Substitutions in a nanobody against flagellar FliJ

The target is the flagellar FliJ protein from Streptococcus sanguinis.

Target sequence: MKKQTLEEIEKQSKQTEASLERLSLEKKKLHRKESELFELHLSSLRPLRELQNLAVSAKDSQIYQDLLLDVEGVGIIIEEWGHNRREALKKKETKLQNQLDLLADSRSKLLSETSERKEHG

Starting nanobody, numbered sequentially rather than by an antibody scheme: QVQLVESGGGLVQAGGSLRLSCAASGFTSSRGYMAWYRQAPGKEREWVAAISIRSGSTRYADSVKGRFTISRDNAKNTVYLQMNSLKPEDTAVYYCNVINLGNLRDFGDYWGQGTQVTVSA

Backbone model:
């Protein structure tokens, strides 16, 4: 395995920390977008109150009931989209944090080896 | 004949906690949403949190995420809003809202009369 220098470790750590900062911003943007979509979904349900006034037959009532089921389905899709996106960001965050941990271990080993050489020198 | 009664509001210092309750009667749907909204003086009513009746999935506005928790007691047909780390900008009248998607006859967008929450600096 090729040995890393302290300079290379510190550069890679700085780059990884910058990526974590950008990921934090992505998580905030995702939450804002989820909130906007869900609020829009809730507000879209209000016009459906008028369907109660239009249901004049058993067939009409069934058609409108099926529409209410479809509208709830949109809410489920928003929930699934948000879950999948959050899981993707969590995996990316875990990968970046593991990289920082490995770099910290490498830095500690390098500093320990340097300290041992100085003691014998 | 859905009736929503909010309770639990009051005066609290910044950093404090309150728990709001909304008791629903005449509501027997397994589909739809229960939600909390709030309106500060001179501002438009804004969505705060929602819970899906079917799945129990929760959603929060960006301004309250991490501080507020919505929950539901199915046995009592009651929804709660646990508000922690309260800030002066949380001062508002809080409204319980139910959107019933269970059937066309009971479809509705129902609101309570509201409960005052005042957070002092």
């Amino acid at each position: 395995m090729k040995k890393q220098t302290l300079e290379e470790i510190e550069k890679q750590s700085k780059q990884t920390e910058a990526s974590l900062e950008r990921l934090s911003l992505e998580k905030k943007k995702l939450h804002r977008k989820e909130s906007e979509l869900f609020e829009l979904h809730l507000s879209s349900l209000r016009p459906l109150r008028e369907l109660q006034n239009l249901a004049v037959s058993a067939k009409d009532s069934q058609i409108y009931q099926d529409l209410l089921l479809d509208v709830e389905g949109v809410g489920i899709i928003i929930e699934e989209w948000g879950h999948n996106r959050r899981e993707a960001l969590k995996k990316k965050e875990t990968k970046l944090q593991n990289q920082l941990d490995l770099l910290a271990d490498s830095r500690s080993k390098l500093l320990s080896e340097t300290s041992e050489r100085k003691e014998h020198g | 004949q859905v009736q929503l009664v909010e309770s639990g509001g009051g005066l609290v210092q910044a950093g404090g906690s309150l728990r709001l309750s909304c008791a629903a009667s005449g509501f027997t749907s397994s589909r739809g949403y229960m939600a909390w909204y709030r309106q500060a003086p001179g501002k438009e009513r804004e969505w705060v949190a929602a819970i899906s009746i079917r799945s129990g999935s929760t959603r929060y506005a960006d301004s309250v995420k991490g501080r507020f928790t919505i929950s539901r007691d199915n046995a009592k047909n009651t929804v709660y809003l646990q508000m922690n780390s309260l800030k002066p900008e949380d001062t508002a009248v809080y409204y319980c809202n139910v959107i019933n998607l269970g059937n066309l006859r009971d479809f509705g967008d129902y609101w309570g009369q509201g409960t005052q929450v005042t957070v002092s600096a």

All structures and effects on binding described here come from computational prediction, and none has been measured in a laboratory.

Round 1 makes two substitutions in the nanobody's CDR3, N100L and R105G. Asn100 has no lasting contact with the target, and Arg105 only grazes target Gln52. Predicted binding is reduced relative to the starting design, which remains the current lead. The variant cannot be placed reliably on FliJ. Such sparse contacts do not explain the loss, though either residue might help shape the loop.

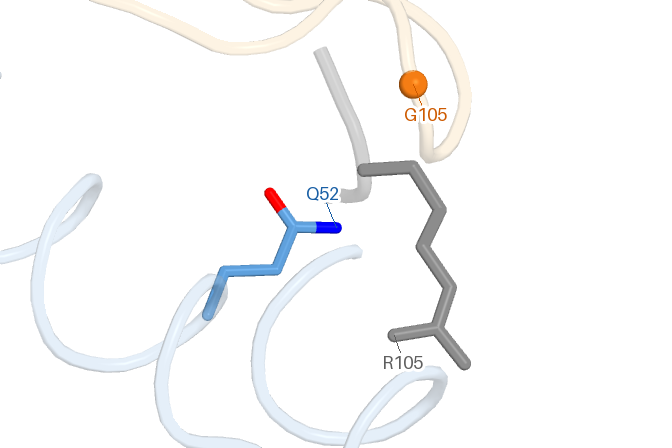
R105G is shown near target Gln52, with the old side chain in gray, the new residue in orange and the target in blue. Only one of the repeated predictions is pictured each time, with dashes for its possible hydrogen bonds; the text goes by what most predictions agree on, which may be fewer bonds.

Round 2 tries R54Y in CDR2, where the arginine brushes target Glu72 and Ile76. The substitution is computed to be unfavorable, and no dependable binding mode emerges. Tyrosine removes a positive charge beside a glutamate, so a loose electrostatic attraction may be lost.

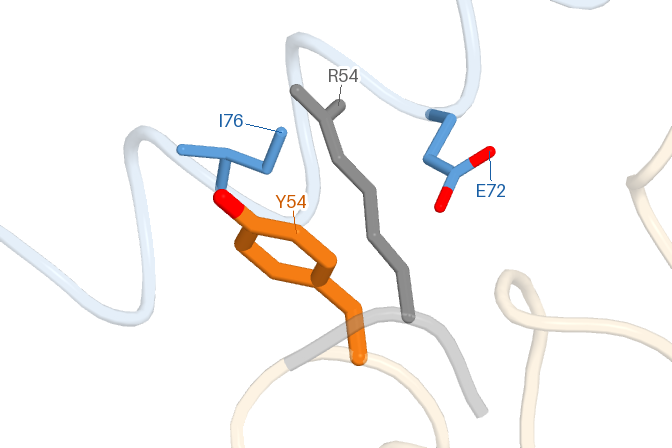
R54Y is shown with target Glu72 and Ile76.

Round 3 combines S55L and S57L in CDR2. Ser57 rests against target Glu79, which Ser55 only just reaches. Predicted binding is reduced, and the placement is uncertain. Two leucines plausibly suit a carboxylate less well than small hydroxyl groups do, but their effects cannot be separated.

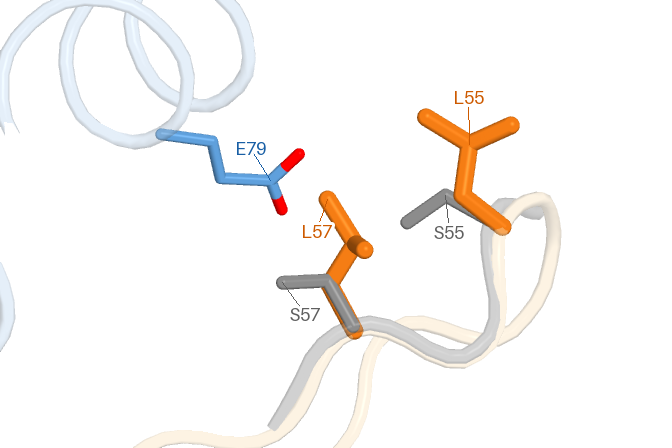
S55L and S57L are overlaid on the earlier design's pose beside target Glu79.

Round 4 pairs S55D, near target Glu79, with L101F in CDR3, where the leucine lies against target Glu72. The pair is computed to be unfavorable and gives no trustworthy complex. Aspartate could repel Glu79, or the phenyl ring could be too bulky for the leucine's space.

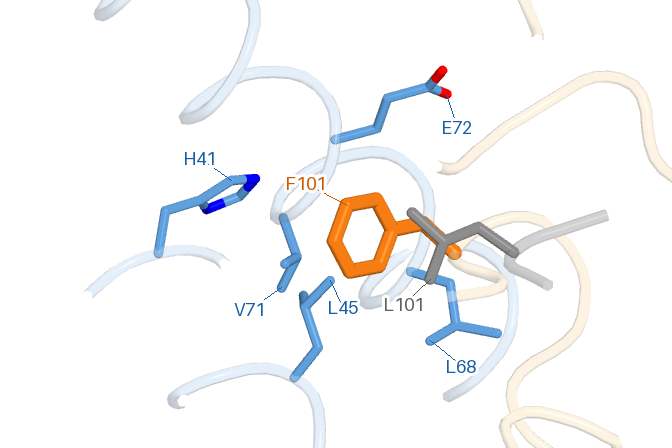
L101F is overlaid on the earlier pose among target His41, Leu45, Leu68, Val71 and Glu72.

Round 5 tests L101I and G108P, replacing that same leucine and a CDR3 glycine with no persistent target contact. Predicted binding is reduced, with no clear docking position. Both substitutions restrict the backbone, proline especially, so the loop may struggle to adopt its binding shape.

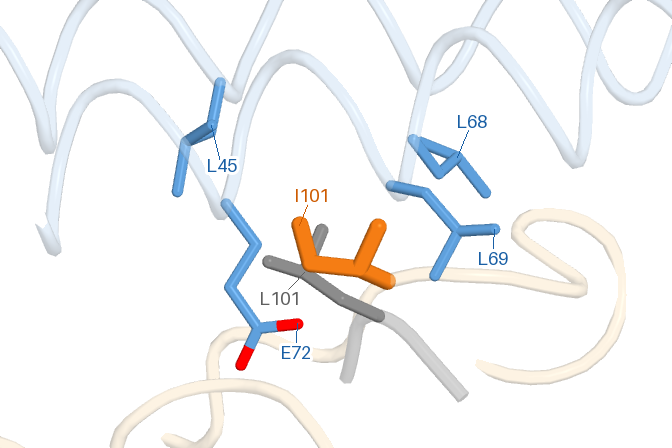
L101I is superimposed on the earlier pose with target Leu45, Leu68, Leu69 and Glu72.

Round 6 uses R54G to remove the side chain that skims target Glu72 and Ile76. This is computed to be unfavorable, and the complex is poorly defined. Since a large aromatic residue and glycine both fare worse here, the missing arginine is a likelier cause than crowding.

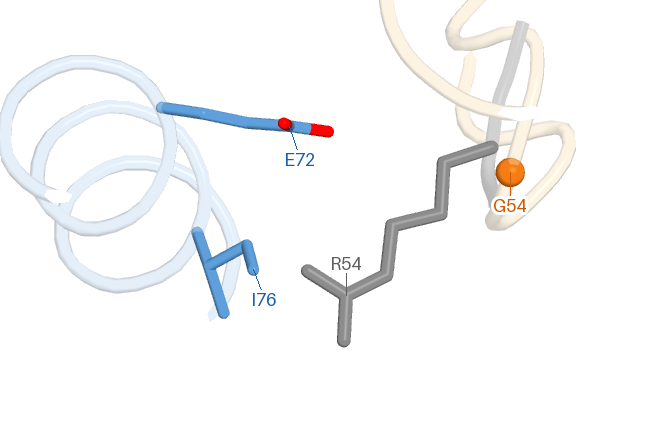
R54G is shown beside target Glu72 and Ile76.

Round 7 makes Y33H in CDR1. The tyrosine nestles against target Phe38, His41, Leu42 and Leu45, and hydrogen bonds to His41. Predicted binding is reduced, leaving no reliable pose to inspect. Histidine is shorter and more polar, so it probably covers this largely hydrophobic patch less well and may not reach the hydrogen bond partner.

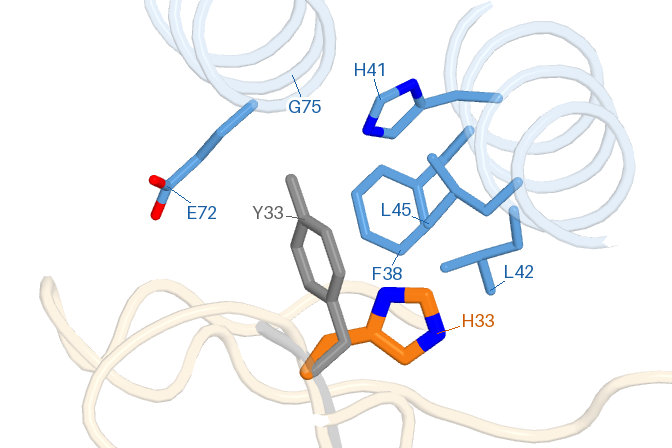
Y33H is overlaid on the earlier pose, with target residues including Phe38, His41, Leu42 and Leu45.

Round 8 introduces S55A and R105K, at positions in glancing contact with target Glu79 and Gln52, respectively. The combination is computed to be unfavorable, so the starting design is still the current lead. The variant has no convincing placement, and the original contacts offer little explanation for why such mild changes matter.

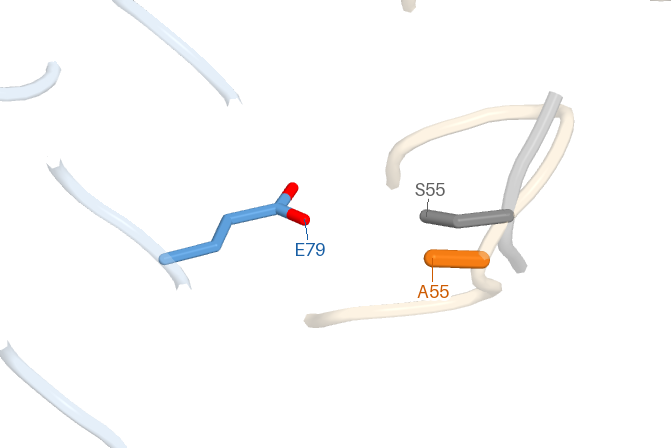
S55A is shown next to target Glu79.

Round 9 tries R59H in CDR2. The arginine lies against target Phe38 and Glu79, with its positive charge close to that of target Arg86. Predicted binding is greatly improved, and this variant becomes the current lead. His59 keeps the contacts with Phe38 and Glu79, while binder Arg54 gains a salt bridge to target Glu72. The likely explanation is that a mostly neutral ring preserves the packing while relieving repulsion from Arg86. An arginine can look well placed beside a glutamate and still be costly because of another neighbor.

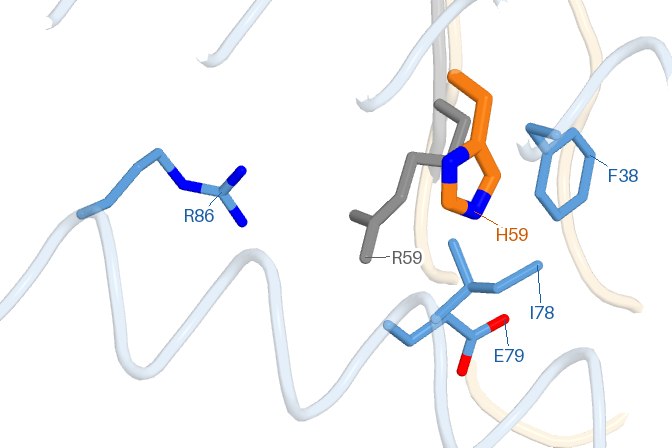
R59H is shown with target Phe38, Ile78, Glu79 and Arg86.

Round 10 adds N97W and D109M in CDR3. In the current lead both original residues engage target Arg46, Asn97 by a hydrogen bond and Asp109 by a salt bridge. The pair is computed to be favorable and joins R59H in the current lead. Trp97 now contacts target Leu42. Met109 lies along target Leu45, Arg46, Leu48 and Arg49, and its backbone hydrogen bonds to Gln52. Elsewhere, binder Phe107 picks up target Leu51, and binder Arg54 loses its salt bridge.

Burying nonpolar surface against the leucines, and perhaps the aliphatic stems of the arginines, seems to outweigh the lost polar bonds. This round cannot divide the credit between the two substitutions.

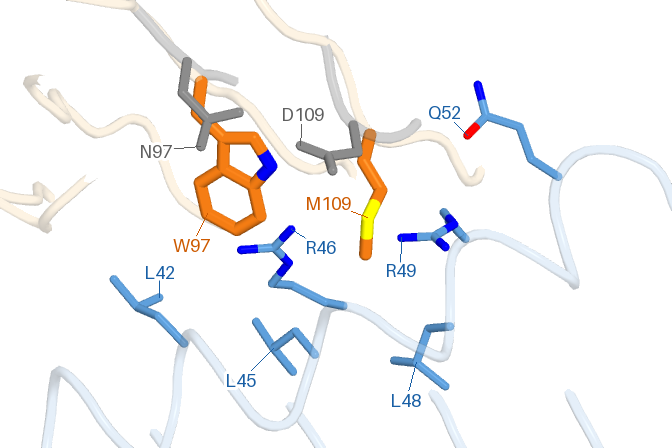
N97W and D109M are shown with target Leu42, Leu45, Arg46, Leu48, Arg49 and Gln52.

Round 11 combines the reversion W97N with F107G. Trp97 touches target Leu42, and Phe107 sits among target Leu48, Leu51, Gln52 and Leu68. Predicted binding is sharply reduced. Neither replacement holds a contact, and the nanobody docks differently. Losing two aromatic side chains probably strips away hydrophobic anchoring, though the share of each is unknown.

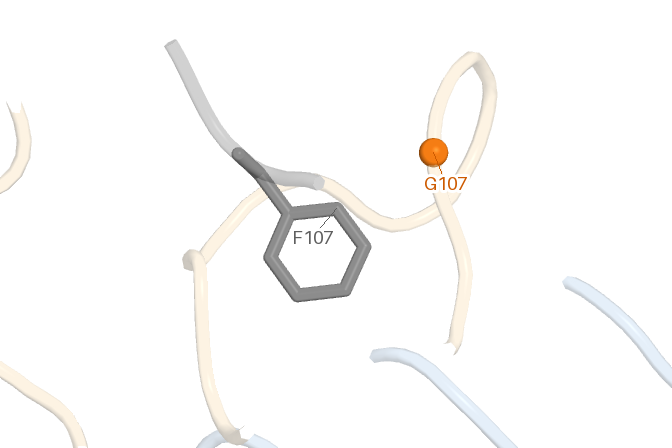
F107G is shown with the old binder laid onto the new pose, where no target residue is near enough to draw.

Round 12 makes Y110K, changing a CDR3 tyrosine that has only marginal contact with target Gln52. It is computed to be strongly unfavorable. The lysine finds no stable partner on the target, and the binding mode changes. Direct contacts do not account for so large an effect. The tyrosine may support the loop, or a positive charge may be unwelcome on a segment that faces target arginines.

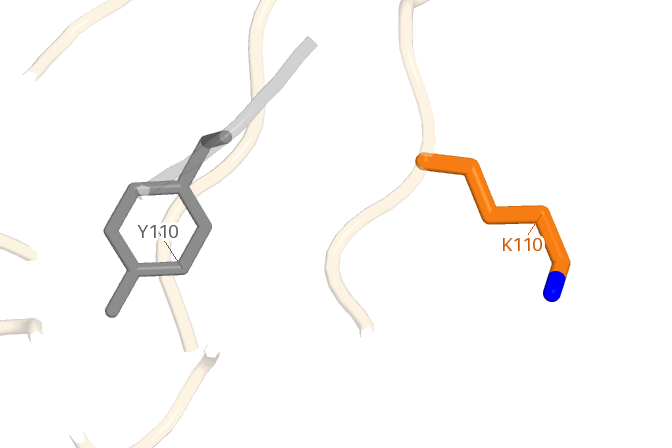
Y110K is shown with the old binder superimposed on the new pose and no target residue within drawing range.

Round 13 makes two reversions, H59R and M109D. His59 contacts target Phe38 and Glu79, while Met109 covers the patch from target Leu45 to Gln52. Predicted binding is greatly reduced. Arg59 again sits near target Arg86, and Asp109 forms a salt bridge, this time with target Arg49. Binder Arg54 bridges to target Glu72 and touches Ile76, but binder Leu104 and Phe107 lose target Val56 and Leu51, respectively. The added salt bridges apparently cannot offset the renewed repulsion and thinner hydrophobic packing.

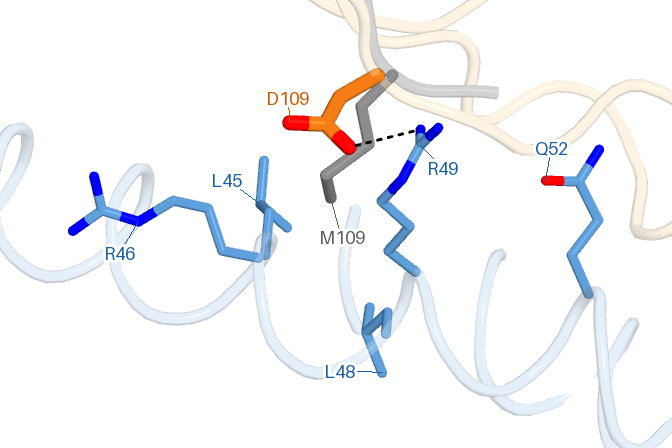
M109D is shown with target Leu45, Arg46, Leu48, Arg49 and Gln52.

Round 14 pairs S52N with H59R in CDR2. Ser52 hydrogen bonds to target Glu79, and His59 rests on that glutamate and Phe38. The pair is computed to be highly unfavorable, and its pose cannot be assigned with confidence. Restoring the arginine probably contributes, given round 9, and asparagine may also fit poorly where serine made its bond.

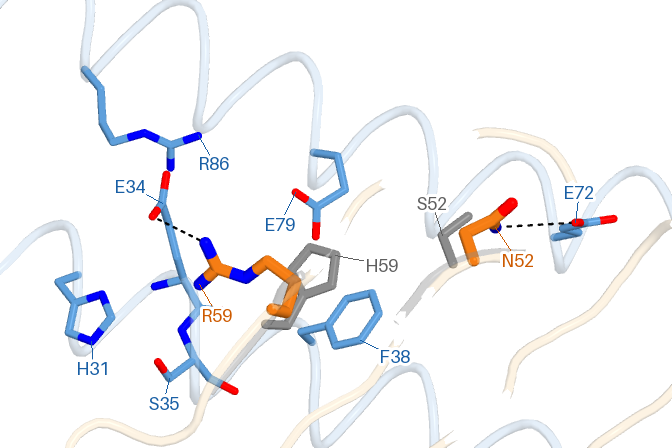
S52N and H59R are shown with target residues including Phe38, Glu72, Glu79 and Arg86.

Round 15 tests A50L and F107M. Ala50 in CDR2 abuts target Phe38, while Phe107 contacts target Leu48, Leu51, Gln52 and Leu68. Predicted binding is much reduced, with no well-defined complex. Leucine may crowd Phe38, and a flexible methionine may be a poor stand-in for a flat ring. Either could be responsible.

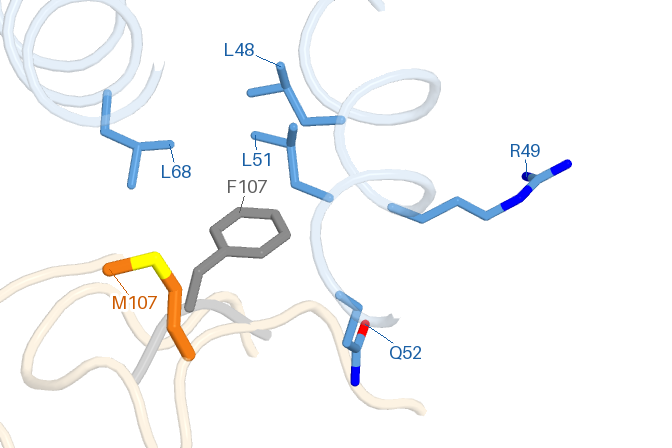
F107M is overlaid on the earlier pose with target Leu48, Arg49, Leu51, Gln52 and Leu68.

Round 16 makes M109G alone, removing the side chain that lies along target Leu45, Arg46, Leu48 and Arg49. The substitution is computed to be strongly unfavorable. Gly109 keeps no steady contact, even the backbone hydrogen bond to target Gln52. Binder Ser57 also loses target Glu79, and binder Leu104 loses target Leu51 and Val56. Methionine thus appears to help seat the wider interface, although glycine's flexibility could add to the damage.

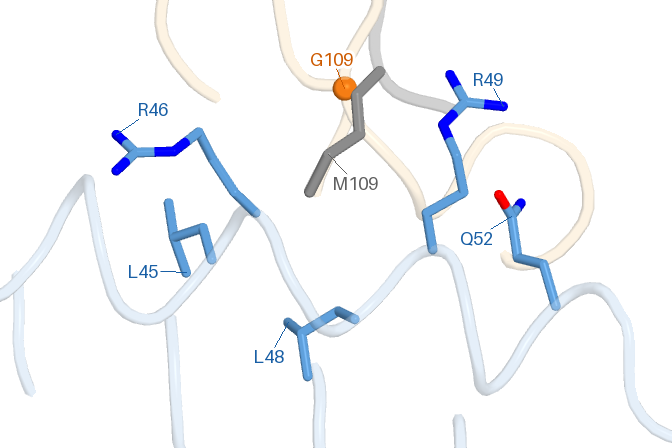
M109G is shown beside target Leu45, Arg46, Leu48, Arg49 and Gln52.

The best design overall is the one from round 10, carrying R59H, N97W and D109M. Its predicted binding is greatly improved over the start, and its interface is modelled with moderate confidence.

Final sequence: QVQLVESGGGLVQAGGSLRLSCAASGFTSSRGYMAWYRQAPGKEREWVAAISIRSGSTHYADSVKGRFTISRDNAKNTVYLQMNSLKPEDTAVYYCWVINLGNLRDFGMYWGQGTQVTVSA

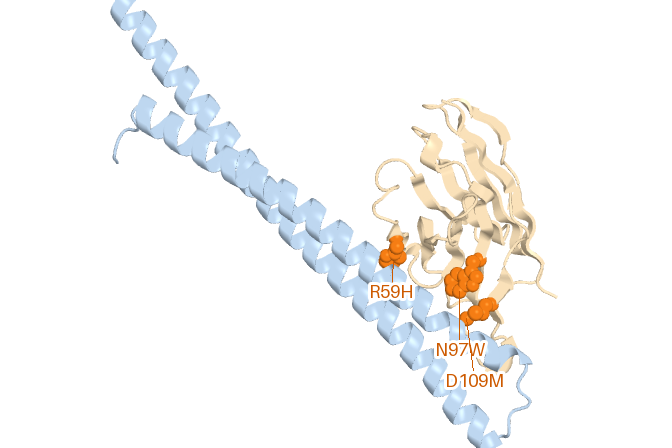
The whole final complex is shown with the target in pale blue, the binder in pale orange and the side chains changed by R59H, N97W and D109M as orange spheres.

Against this mostly helical site, the predictions favor substantial nonpolar side chains over the target's leucines. Binder Tyr33 covers target Phe38, Leu42 and Leu45 while bonding to His41, and framework Trp47 also lies on Phe38 and Leu42. In CDR3, Trp97, Leu104, Phe107 and Met109 extend the coverage from target Leu42 across Leu48, Leu51 and Leu68. Single substitutions support keeping binder Tyr33 and Met109, whereas the evidence for Trp97 and Phe107 comes from paired changes, and that for Trp47 and Leu104 from contacts alone.

Around target Glu79, the predictions favor small polar residues, with serines at binder positions 52, 55 and 57, although these were changed only in pairs. The clearest preference is for histidine over arginine at binder position 59. The changes to avoid are placing positive charge near target Arg86, trading CDR3 packing for salt bridges, and cutting its large side chains down to glycine. Binder Arg54 and Tyr110 are also best retained, since replacing them reduces predicted binding even though they hardly touch the target.